Target, the Ig-like domain of rat adhesion G protein-coupled receptor F5: PSNETKFTVTPEFIFEGDNVTLECESEFVSSNTSWFYGEKRSDIQNSDKFSIHTSIINNISLVTRLTIFNFTQHDAGLYGCNVTLDIFEYGTVRKLDVT

Starting design, a 92-residue minibinder: DEDNKFYLNGLDNNPEEYKEFFRKAIDHARKLVKDDEELRKILDEMEKLLNAENYDEAKKVAEKFIEKVDKKGIKEEKVLQVVFVLKKLLEQ

Structure prediction before any mutation:
Amino acid sequence: PSNETKFTVTPEFIFEGDNVTLECESEFVSSNTSWFYGEKRSDIQNSDKFSIHTSIINNISLVTRLTIFNFTQHDAGLYGCNVTLDIFEYGTVRKLDVT
Amino acid sequence: DEDNKFYLNGLDNNPEEYKEFFRKAIDHARKLVKDDEELRKILDEMEKLLNAENYDEAKKVAEKFIEKVDKKGIKEEKVLQVVFVLKKLLEQ
């Protein structure tokens, strides 16, 4: 499917202290997006630890990026982006850990 | 290792939530295309099959709906968003 690789993590191998960037793309520029952590999907907000930046690419896609500063074992766990399209909500998740 | 996972409305692979999400998509599509008799009839058939929990046939009818929207050249964003959601339901 064309959307299978719309969620990426940089760097590929996370070492203690790295800044980690997760990127999530929606094909609809009108999308609302948010980031969450853990199985209870706690909303992530901008803070000293997290930076969220959302932009439009080529007037086609909406891309949201979550940067996790100084990633340590305490930050390991399930991360995901949530996309809202009109009345629908869906998302993608990824488990992160230190190499 | 954990692959990227898709979820619908918050919970993965829950049969009750799958049916509910599918119904929500049908109901929303019906509002968006209420002036198109052909599309309405396809949605009515889809809902009947979903209610009977005939998911295989409901998915085939959803494919028919998606094809008809494309053939009719409908470009309204909210309709295309419903089409996208239906495509995701078909991937389950």
């Amino acid at each position: 499917p064309s959307n299978e690789t719309k969620f990426t993590v940089t760097p590929e191998f996370i070492f203690e202290g790295d800044n980690v960037t997760l990127e999530c793309e929606s094909e609809f520029v009108s999308s609302n997006t948010s980031w969450f952590y853990g199985e209870k999907r706690s909303d992530i907000q901008n803070s000293d630890k997290f930076s969220i930046h959302t932009s439009i690419i080529n007037n086609i896609s909406l891309v949201t990026r979550l940067t996790i500063f100084n990633f340590t074992q305490h930050d390991a766990g399930l991360y995901g982006c949530n996309v809202t399209l009109d009345i629908f909500e869906y998302g993608t998740v990824r488990k992160l850990d230190v190499t | 290792d954990e692959d990227n996972k898709f979820y619908l409305n918050g919970l993965d692979n829950n049969p009750e939530e799958y049916k509910e999400f599918f119904r929500k998509a049908i109901d929303h599509a019906r509002k968006l295309v209420k002036d198109d008799e052909e599309l309405r009839k396809i949605l009515d058939e889809m809902e009947k099959l979903l209610n009977a929990e005939n998911y295989d046939e409901a998915k085939k009818v959803a494919e028919k709906f998606i094809e008809k929207v494309d053939k009719k050249g409908i470009k309204e964003e909210k309709v295309l968003q419903v089409v996208f959601v239906l495509k995701k339901l078909l991937e389950q």

The binder's strand 1 pairs with the target strand running from Glu89 to Val93, while its helices 1 and 4 meet the target's Asp86, Ile87 and Phe88. Helix 4 also reaches target Phe28, Ser30 and Leu85. All structures and binding effects here are computed, not measured. Substitutions always refer to the binder, and the partners named for each belong to the target.

## Candidate 1

Binder Asn4, in a loop, hydrogen-bonds to the Phe7 backbone and touches Thr92; Lys24, in helix 1, rests against Ile87. What do N4S and K24R do?

Result: Predicted binding is about the same, so the starting design remains the current lead. Ser4 bonds to Arg94 instead, and Arg24 only grazes Ile87. Gains and losses may cancel.

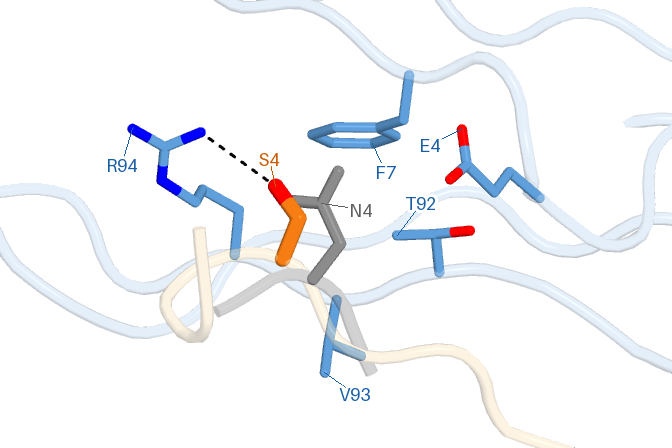
N4S near target Phe7, Thr92 and Arg94, with the old side chain gray, the new one orange and target residues blue. Here and below, any dashes link polar atoms that lie close in one sampled model; only those that persist from model to model count as bonds in the text.

## Candidate 2

Binder Lys5, in strand 1, touches Val93 and pairs with its backbone; Lys31, in helix 1, has no steady partner. How do K5Y and K31E fare?

Result: The pair is expected to enhance affinity and becomes the current lead. Both positions interact as before, though binder Asp3 now pairs with target Lys95. Tyrosine suits strands and may steady this one, but neither substitution is tested alone.

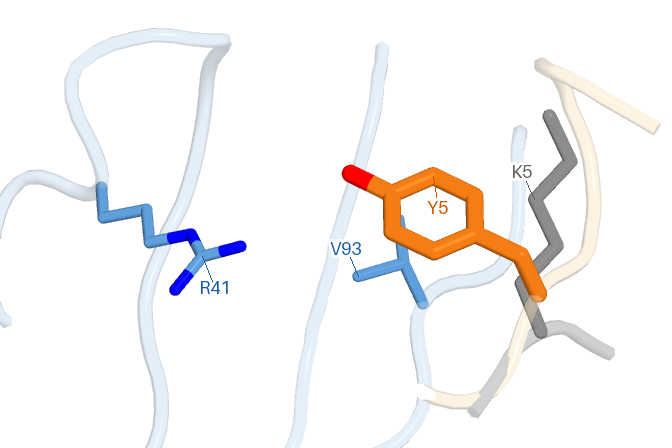
K5Y beside target Arg41 and Val93.

## Candidate 3

Binder Tyr7 lies among Phe36, Arg41, Tyr90, Gly91 and Val93 and hydrogen-bonds to Asn82; Val85, in helix 4, touches Phe88. What follows from Y7W and V85M?

Result: Predicted affinity is essentially unchanged, and neither is kept. Trp7 retains the backbone pairing with Gly91 but loses Phe36 and the Asn82 bond, while Met85 adds Ile87. The extra bulk seems only to trade contacts.

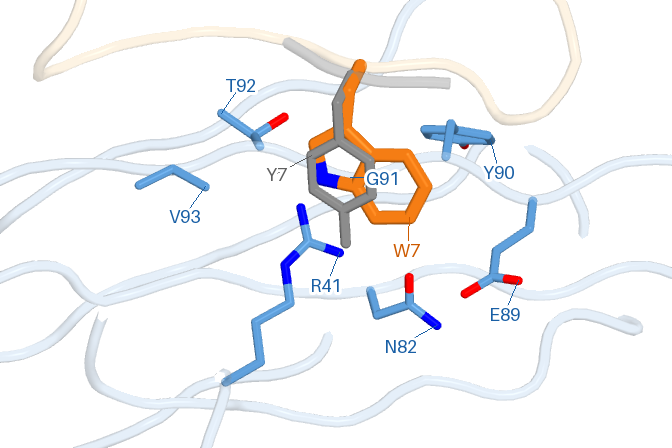
Y7W among target Arg41, Asn82 and Glu89 to Val93.

## Candidate 4

In helix 4, binder Glu77 hydrogen-bonds to Ser30 and the backbone of Val29 and Ser30; Phe84 contacts Phe28, Leu85 and Tyr90. What happens with E77H and F84R?

Result: This candidate is far less likely to bind, by the model, which finds no reliable placement for it. Removing a hydrogen-bond anchor while bringing charge to a nonpolar patch is a plausible cause.

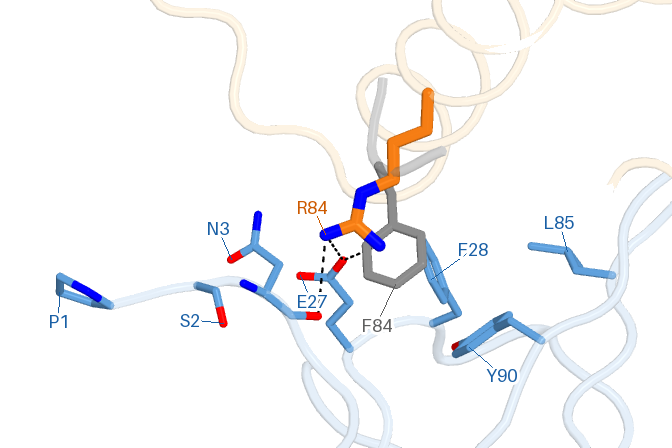
F84R near target Glu27, Phe28, Leu85 and Tyr90.

## Candidate 5

Binder Tyr5 lies against Val93, and Glu77 holds the Val29–Ser30 loop. How does the model respond to Y5N and E77P?

Result: Predicted binding is weaker. Asn5 keeps only the backbone pairing, and Pro77 has no steady contact. Proline cannot reproduce the carboxylate's hydrogen bonds, which probably contributes.

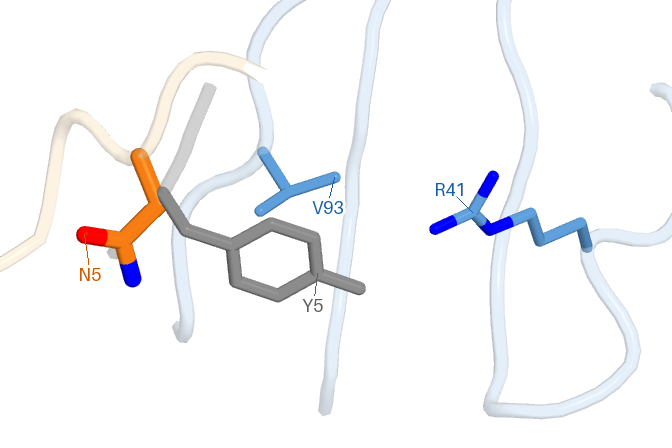
Y5N beside target Arg41 and Val93.

## Candidate 6

Binder Leu8, in strand 1, grazes Glu89 and Tyr90. His28, in helix 1, hydrogen-bonds to Asp86 and touches Ile87 and Phe88, while Leu80, in helix 4, meets Phe28. What do L8I, H28R and L80E bring?

Result: The calculation favors the trio, making it the current lead. Ile8 settles against Tyr90, Arg28 forms a salt bridge with Asp86, and Glu80 largely leaves Phe28. The charge pairing and strand-friendly isoleucine may both help.

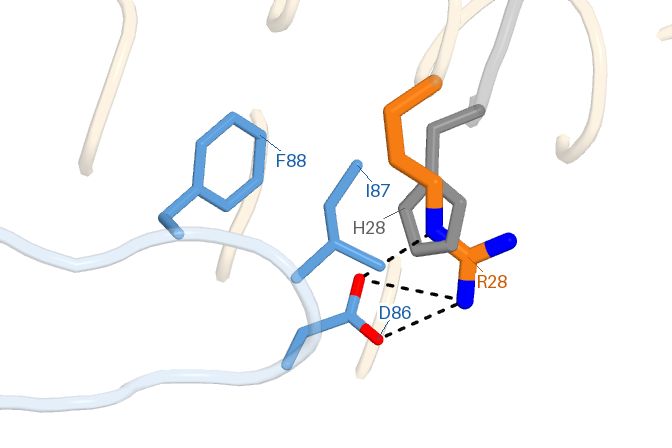
H28R beside target Asp86, Ile87 and Phe88.

## Candidate 7

Binder Glu2, near the chain's start, has no steady partner; Gln81, in helix 4, touches Phe28 and Leu85 and hydrogen-bonds to Ser30. What is the effect of E2Q and Q81M?

Result: The design is predicted to bind more tightly and becomes the current lead. The binder shifts, Gln2 meets Arg94, and Met81 contacts Phe28, Leu85, Phe88 and Tyr90. A flexible nonpolar chain likely suits this cluster, though Gln2 may share the credit.

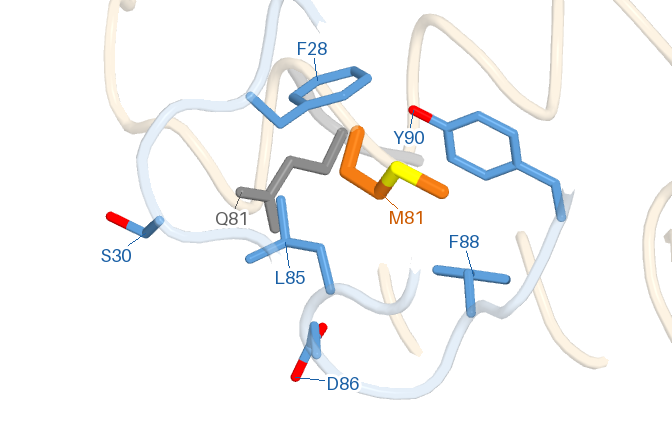
Q81M among target Phe28, Ser30, Leu85, Phe88 and Tyr90.

## Candidate 8

Binder Phe6, in strand 1, rests on Tyr90; Ala25, in helix 1, skims Phe88; Glu77 bonds to the Ser30 loop. How do F6M, A25E and E77Q perform?

Result: Predicted binding is much weaker, with no dependable bound structure. The lost ring, a charge beside Phe88 or the neutralized anchor could each be responsible.

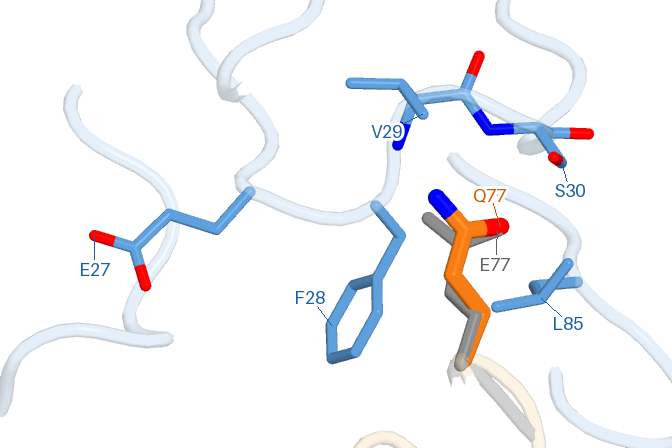
E77Q near target Phe28, Val29 and Ser30, with the variant laid onto the earlier design's pose.

## Candidate 9

Binder Asn9, just past strand 1, hydrogen-bonds with Glu89, including backbone to backbone. Met81 sits in the nonpolar cluster, and Val85 touches Phe88. What comes of N9F, M81W and V85W?

Result: They are expected to reduce affinity sharply. Phe9 leaves Glu89 for Arg41, Trp81 loses Phe88 and Tyr90, and Trp85 spreads onto Glu89 and Tyr90. The large rings may crowd the interface and loosen the strand pairing.

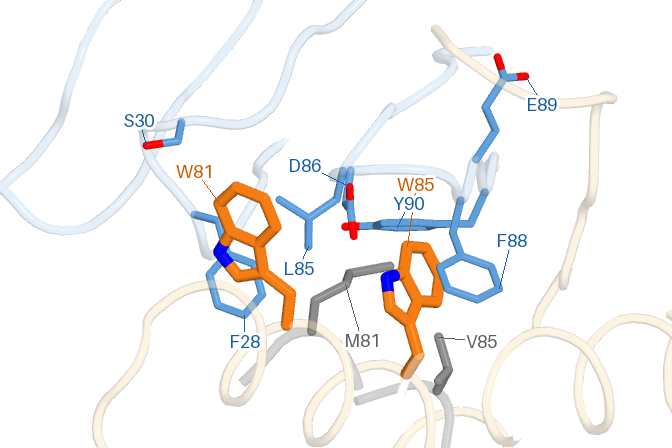
M81W and V85W near target Phe28, Leu85, Phe88 and Tyr90.

## Candidate 10

Binder Asp3 brushes Val93 and Arg94, Tyr5 pairs with the Val93 backbone, and Ile8 contacts Tyr90. What do D3V, Y5W and I8V do?

Result: The calculation disfavors them. The binder moves, leaving Val3 without a steady partner, Trp5 against Tyr90 and Val8 just reaching Gly91. The paired strands appear to slip out of alignment.

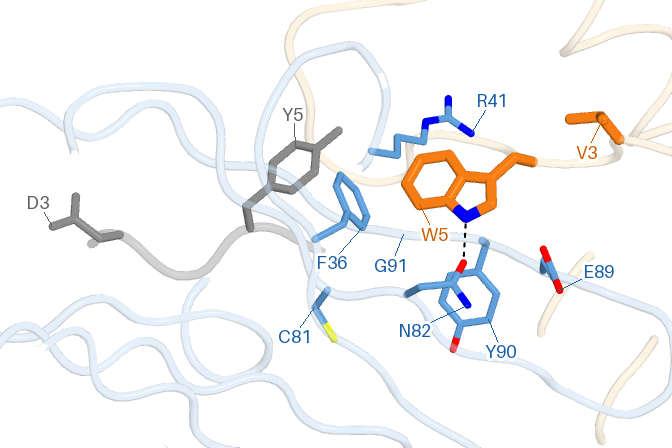
Y5W and D3V with target Phe36, Arg41 and Tyr90, the old binder laid onto the new pose.

## Candidate 11

Binder Lys24 hydrogen-bonds to the Ile87 backbone, Arg28 bridges to Asp86, and Lys78, in helix 4, touches Asp86. What happens with K24M, R28Y and K78S?

Result: The design is predicted to bind far more weakly. In a shifted pose, Met24 and Ser78 lose steady contact, although Tyr28 hydrogen-bonds to Asp86. Stripping positive charge from around this acidic residue is a likely cost.

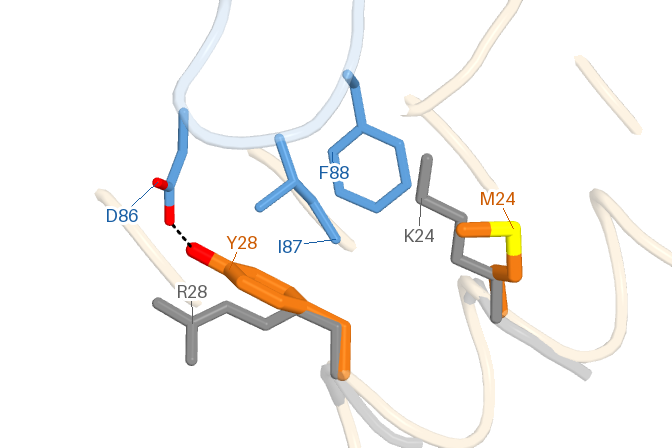
R28Y and K24M beside target Asp86, Ile87 and Phe88.

## Candidate 12

Binder Tyr7 lies between Phe36, Arg41 and the paired strand, while Met81 and Phe84 both contact Phe28 and Tyr90. How do Y7R, M81Q and F84K fare?

Result: By the model, binding is much less likely, and no trustworthy complex emerges. Arg7 may repel Arg41, and polar chains probably cover the aromatic cluster poorly.

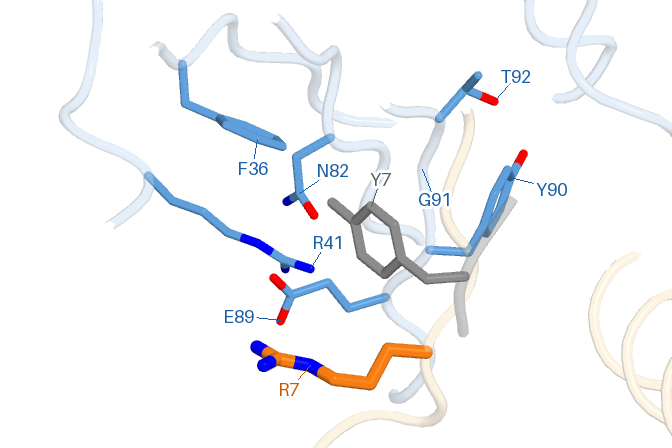
Y7R near target Phe36, Arg41 and Asn82, with the variant laid onto the earlier design's pose.

## Candidate 13

Binder Asn4 touches Phe7 and Thr92 and hydrogen-bonds to Arg94; Asn9 pairs with Glu89. What follows from N4Q and N9P?

Result: Predicted affinity falls. Gln4 moves to Ile87, and Pro9 merely skims Gly91. Proline lacks a backbone NH and a polar side chain, which may explain the lost Glu89 bonds.

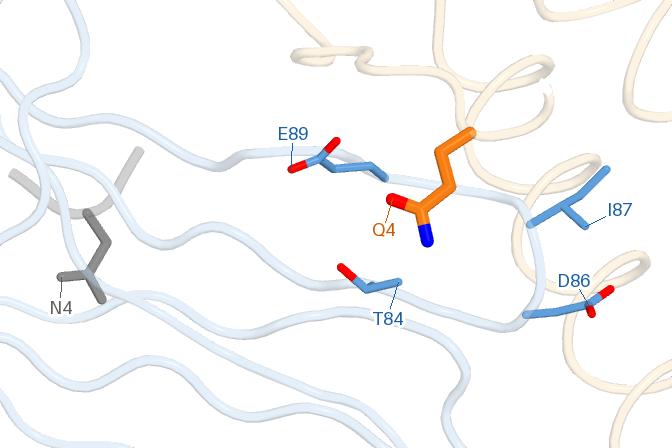
N4Q near target Asp86, Ile87 and Glu89, the old binder laid onto the new pose.

## Candidate 14

Binder Arg28 forms a salt bridge with Asp86, and Glu80 grazes Phe28. What is the effect of R28L and E80R?

Result: Predicted binding is weaker. Leu28 retains only Phe88, while Arg80 touches Phe28 and bonds to the Glu27 backbone. These additions apparently fail to repay the lost grip on Asp86.

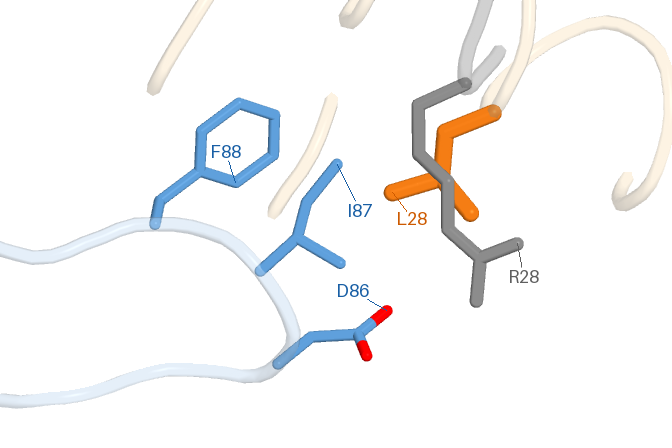
R28L beside target Asp86, Ile87 and Phe88.

## Candidate 15

Binder Phe6 and Ile8 both lie against Tyr90, and Glu77 bonds to the Ser30 loop. What do F6S, I8E and E77T bring?

Result: They are strongly disfavored by the calculation. Ser6 leaves Tyr90, Glu8 places a charge against it, and Thr77 loses the loop hydrogen bonds. Serine and threonine are probably too short to do their predecessors' jobs.

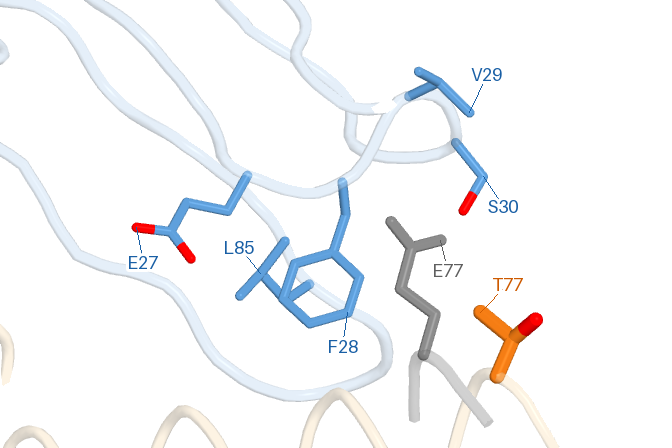
E77T near target Phe28, Val29, Ser30 and Leu85.

## Candidate 16

Binder Asn4 bonds to Arg94, Phe6 rests on Tyr90, and Arg28 bridges to Asp86. How does the model respond to N4L, F6N and R28N?

Result: A large drop in affinity is expected. Leu4 touches Arg94 without bonding, Asn6 trades Tyr90 for a hydrogen bond to Thr92, and Asn28 makes only a neutral bond to Asp86. These seem poor replacements for ring contact and charge pairing.

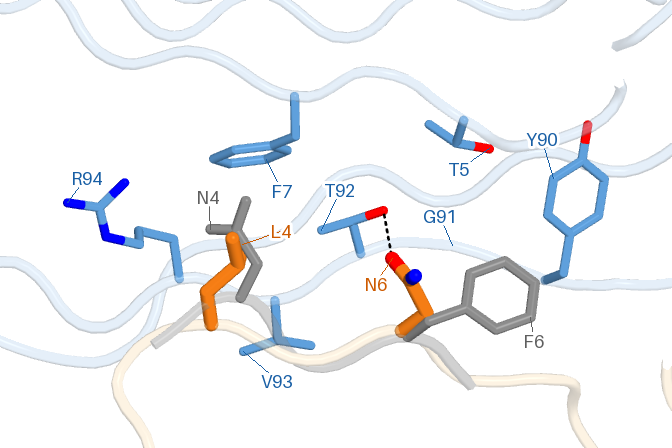
N4L and F6N near target Phe7, Tyr90, Thr92 and Arg94.

## Candidate 17

Binder Phe21, in helix 1, contacts Phe88, as does Met81 within the nonpolar cluster. What comes of F21I and M81Y?

Result: Predicted binding is far weaker. Ile21 scarcely reaches Phe88, while Tyr81 keeps methionine's partners and adds a bond to the Phe88 backbone. Contacts alone hardly explain so large a drop; the rigid ring may fit poorly, or binder Phe21 may be missed.

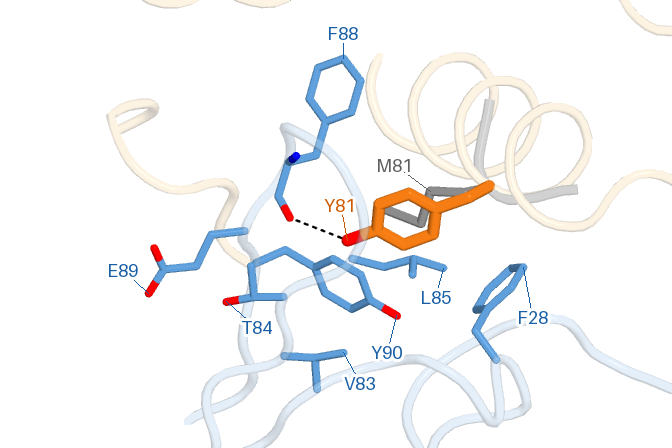
M81Y among target Phe28, Leu85, Phe88 and Tyr90.

## Candidate 18

Binder Phe6 touches Tyr90, and Phe84 meets both Phe28 and Tyr90. What happens with F6L and F84R?

Result: The design is predicted to bind more weakly. The binder shifts; Leu6 still meets Tyr90, but Arg84 leaves it and forms a salt bridge with Glu27. That bridge may be worth less than the aromatic contact it replaces.

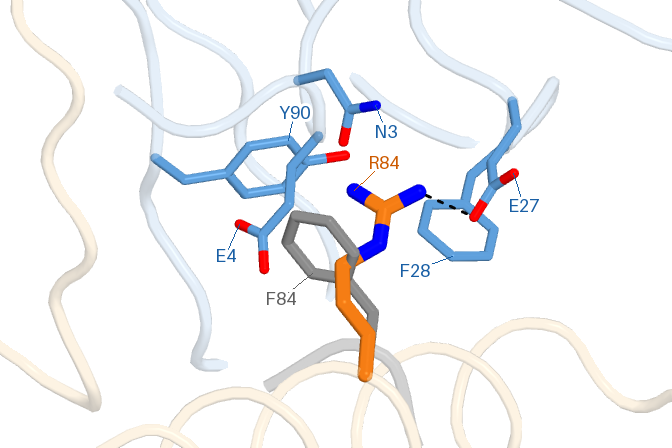
F84R near target Glu4, Glu27, Phe28 and Tyr90.

## Candidate 19

Binder Ile8 lies against Tyr90, and Glu80 brushes Phe28. How do I8R and E80F perform?

Result: The model makes binding far less likely. Phe80 engages Phe28, but Arg8 swaps the Tyr90 contact for backbone pairing with Gly91, and binder Tyr5 comes unpaired from Val93 as the pose changes. A displaced strand is the probable cost.

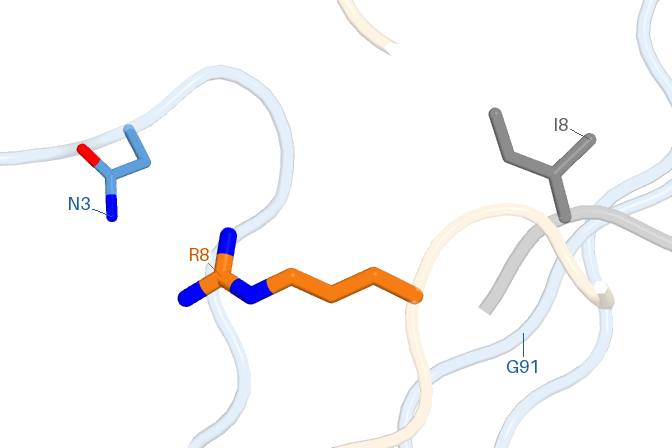
I8R near target Asn3 and Gly91, the old binder laid onto the new pose.

## What the predictions favor

The best design is candidate 7, which carries E2Q, K5Y, L8I, H28R, K31E, L80E and Q81M. Its modelled interface is confident, and its predicted binding is far stronger than the starting design's.

Final sequence: DQDNYFYINGLDNNPEEYKEFFRKAIDRARELVKDDEELRKILDEMEKLLNAENYDEAKKVAEKFIEKVDKKGIKEEKVEMVVFVLKKLLEQ

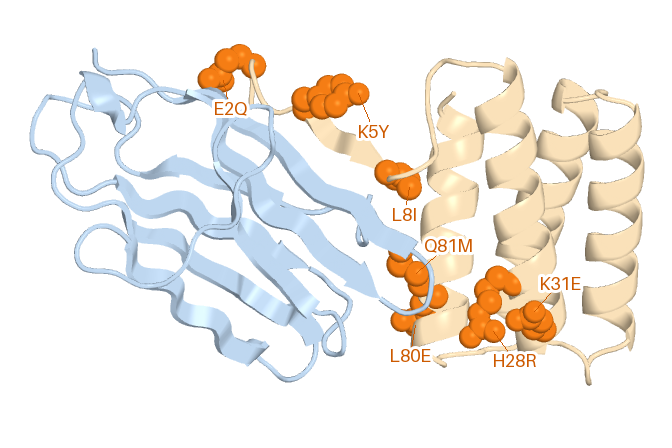
The final complex, with the target pale blue, the binder pale orange and side chains that differ from the start shown as orange spheres.

Because substitutions came in groups, preferences at single positions are inferences. The predictions favor a binder strand aligned with target Glu89 to Val93, with Tyr5 and Asn9 securing the ends. Binder position 7 suits an aromatic ring, tyrosine or apparently tryptophan, and binder Phe6 and Ile8 supply nonpolar cover for target Tyr90.

The target's cluster of Phe28, Leu85, Phe88 and Tyr90 is best matched by flexible methionine at binder position 81, phenylalanine at 21 and 84, and valine at 82 and 85, although methionine at 85 seems tolerated. Around the rim, the model prefers binder Glu77 for the target's Val29–Ser30 loop, and positively charged Arg28, Lys24 and Lys78 beside target Asp86 and Ile87.

The calculations argue against charged residues at binder positions 7, 8 and 84, large rings at 81, proline at 9, and replacing Phe6, Arg28 or Glu77. Added contacts are no guarantee of better predicted binding, especially when the strand pairing slips.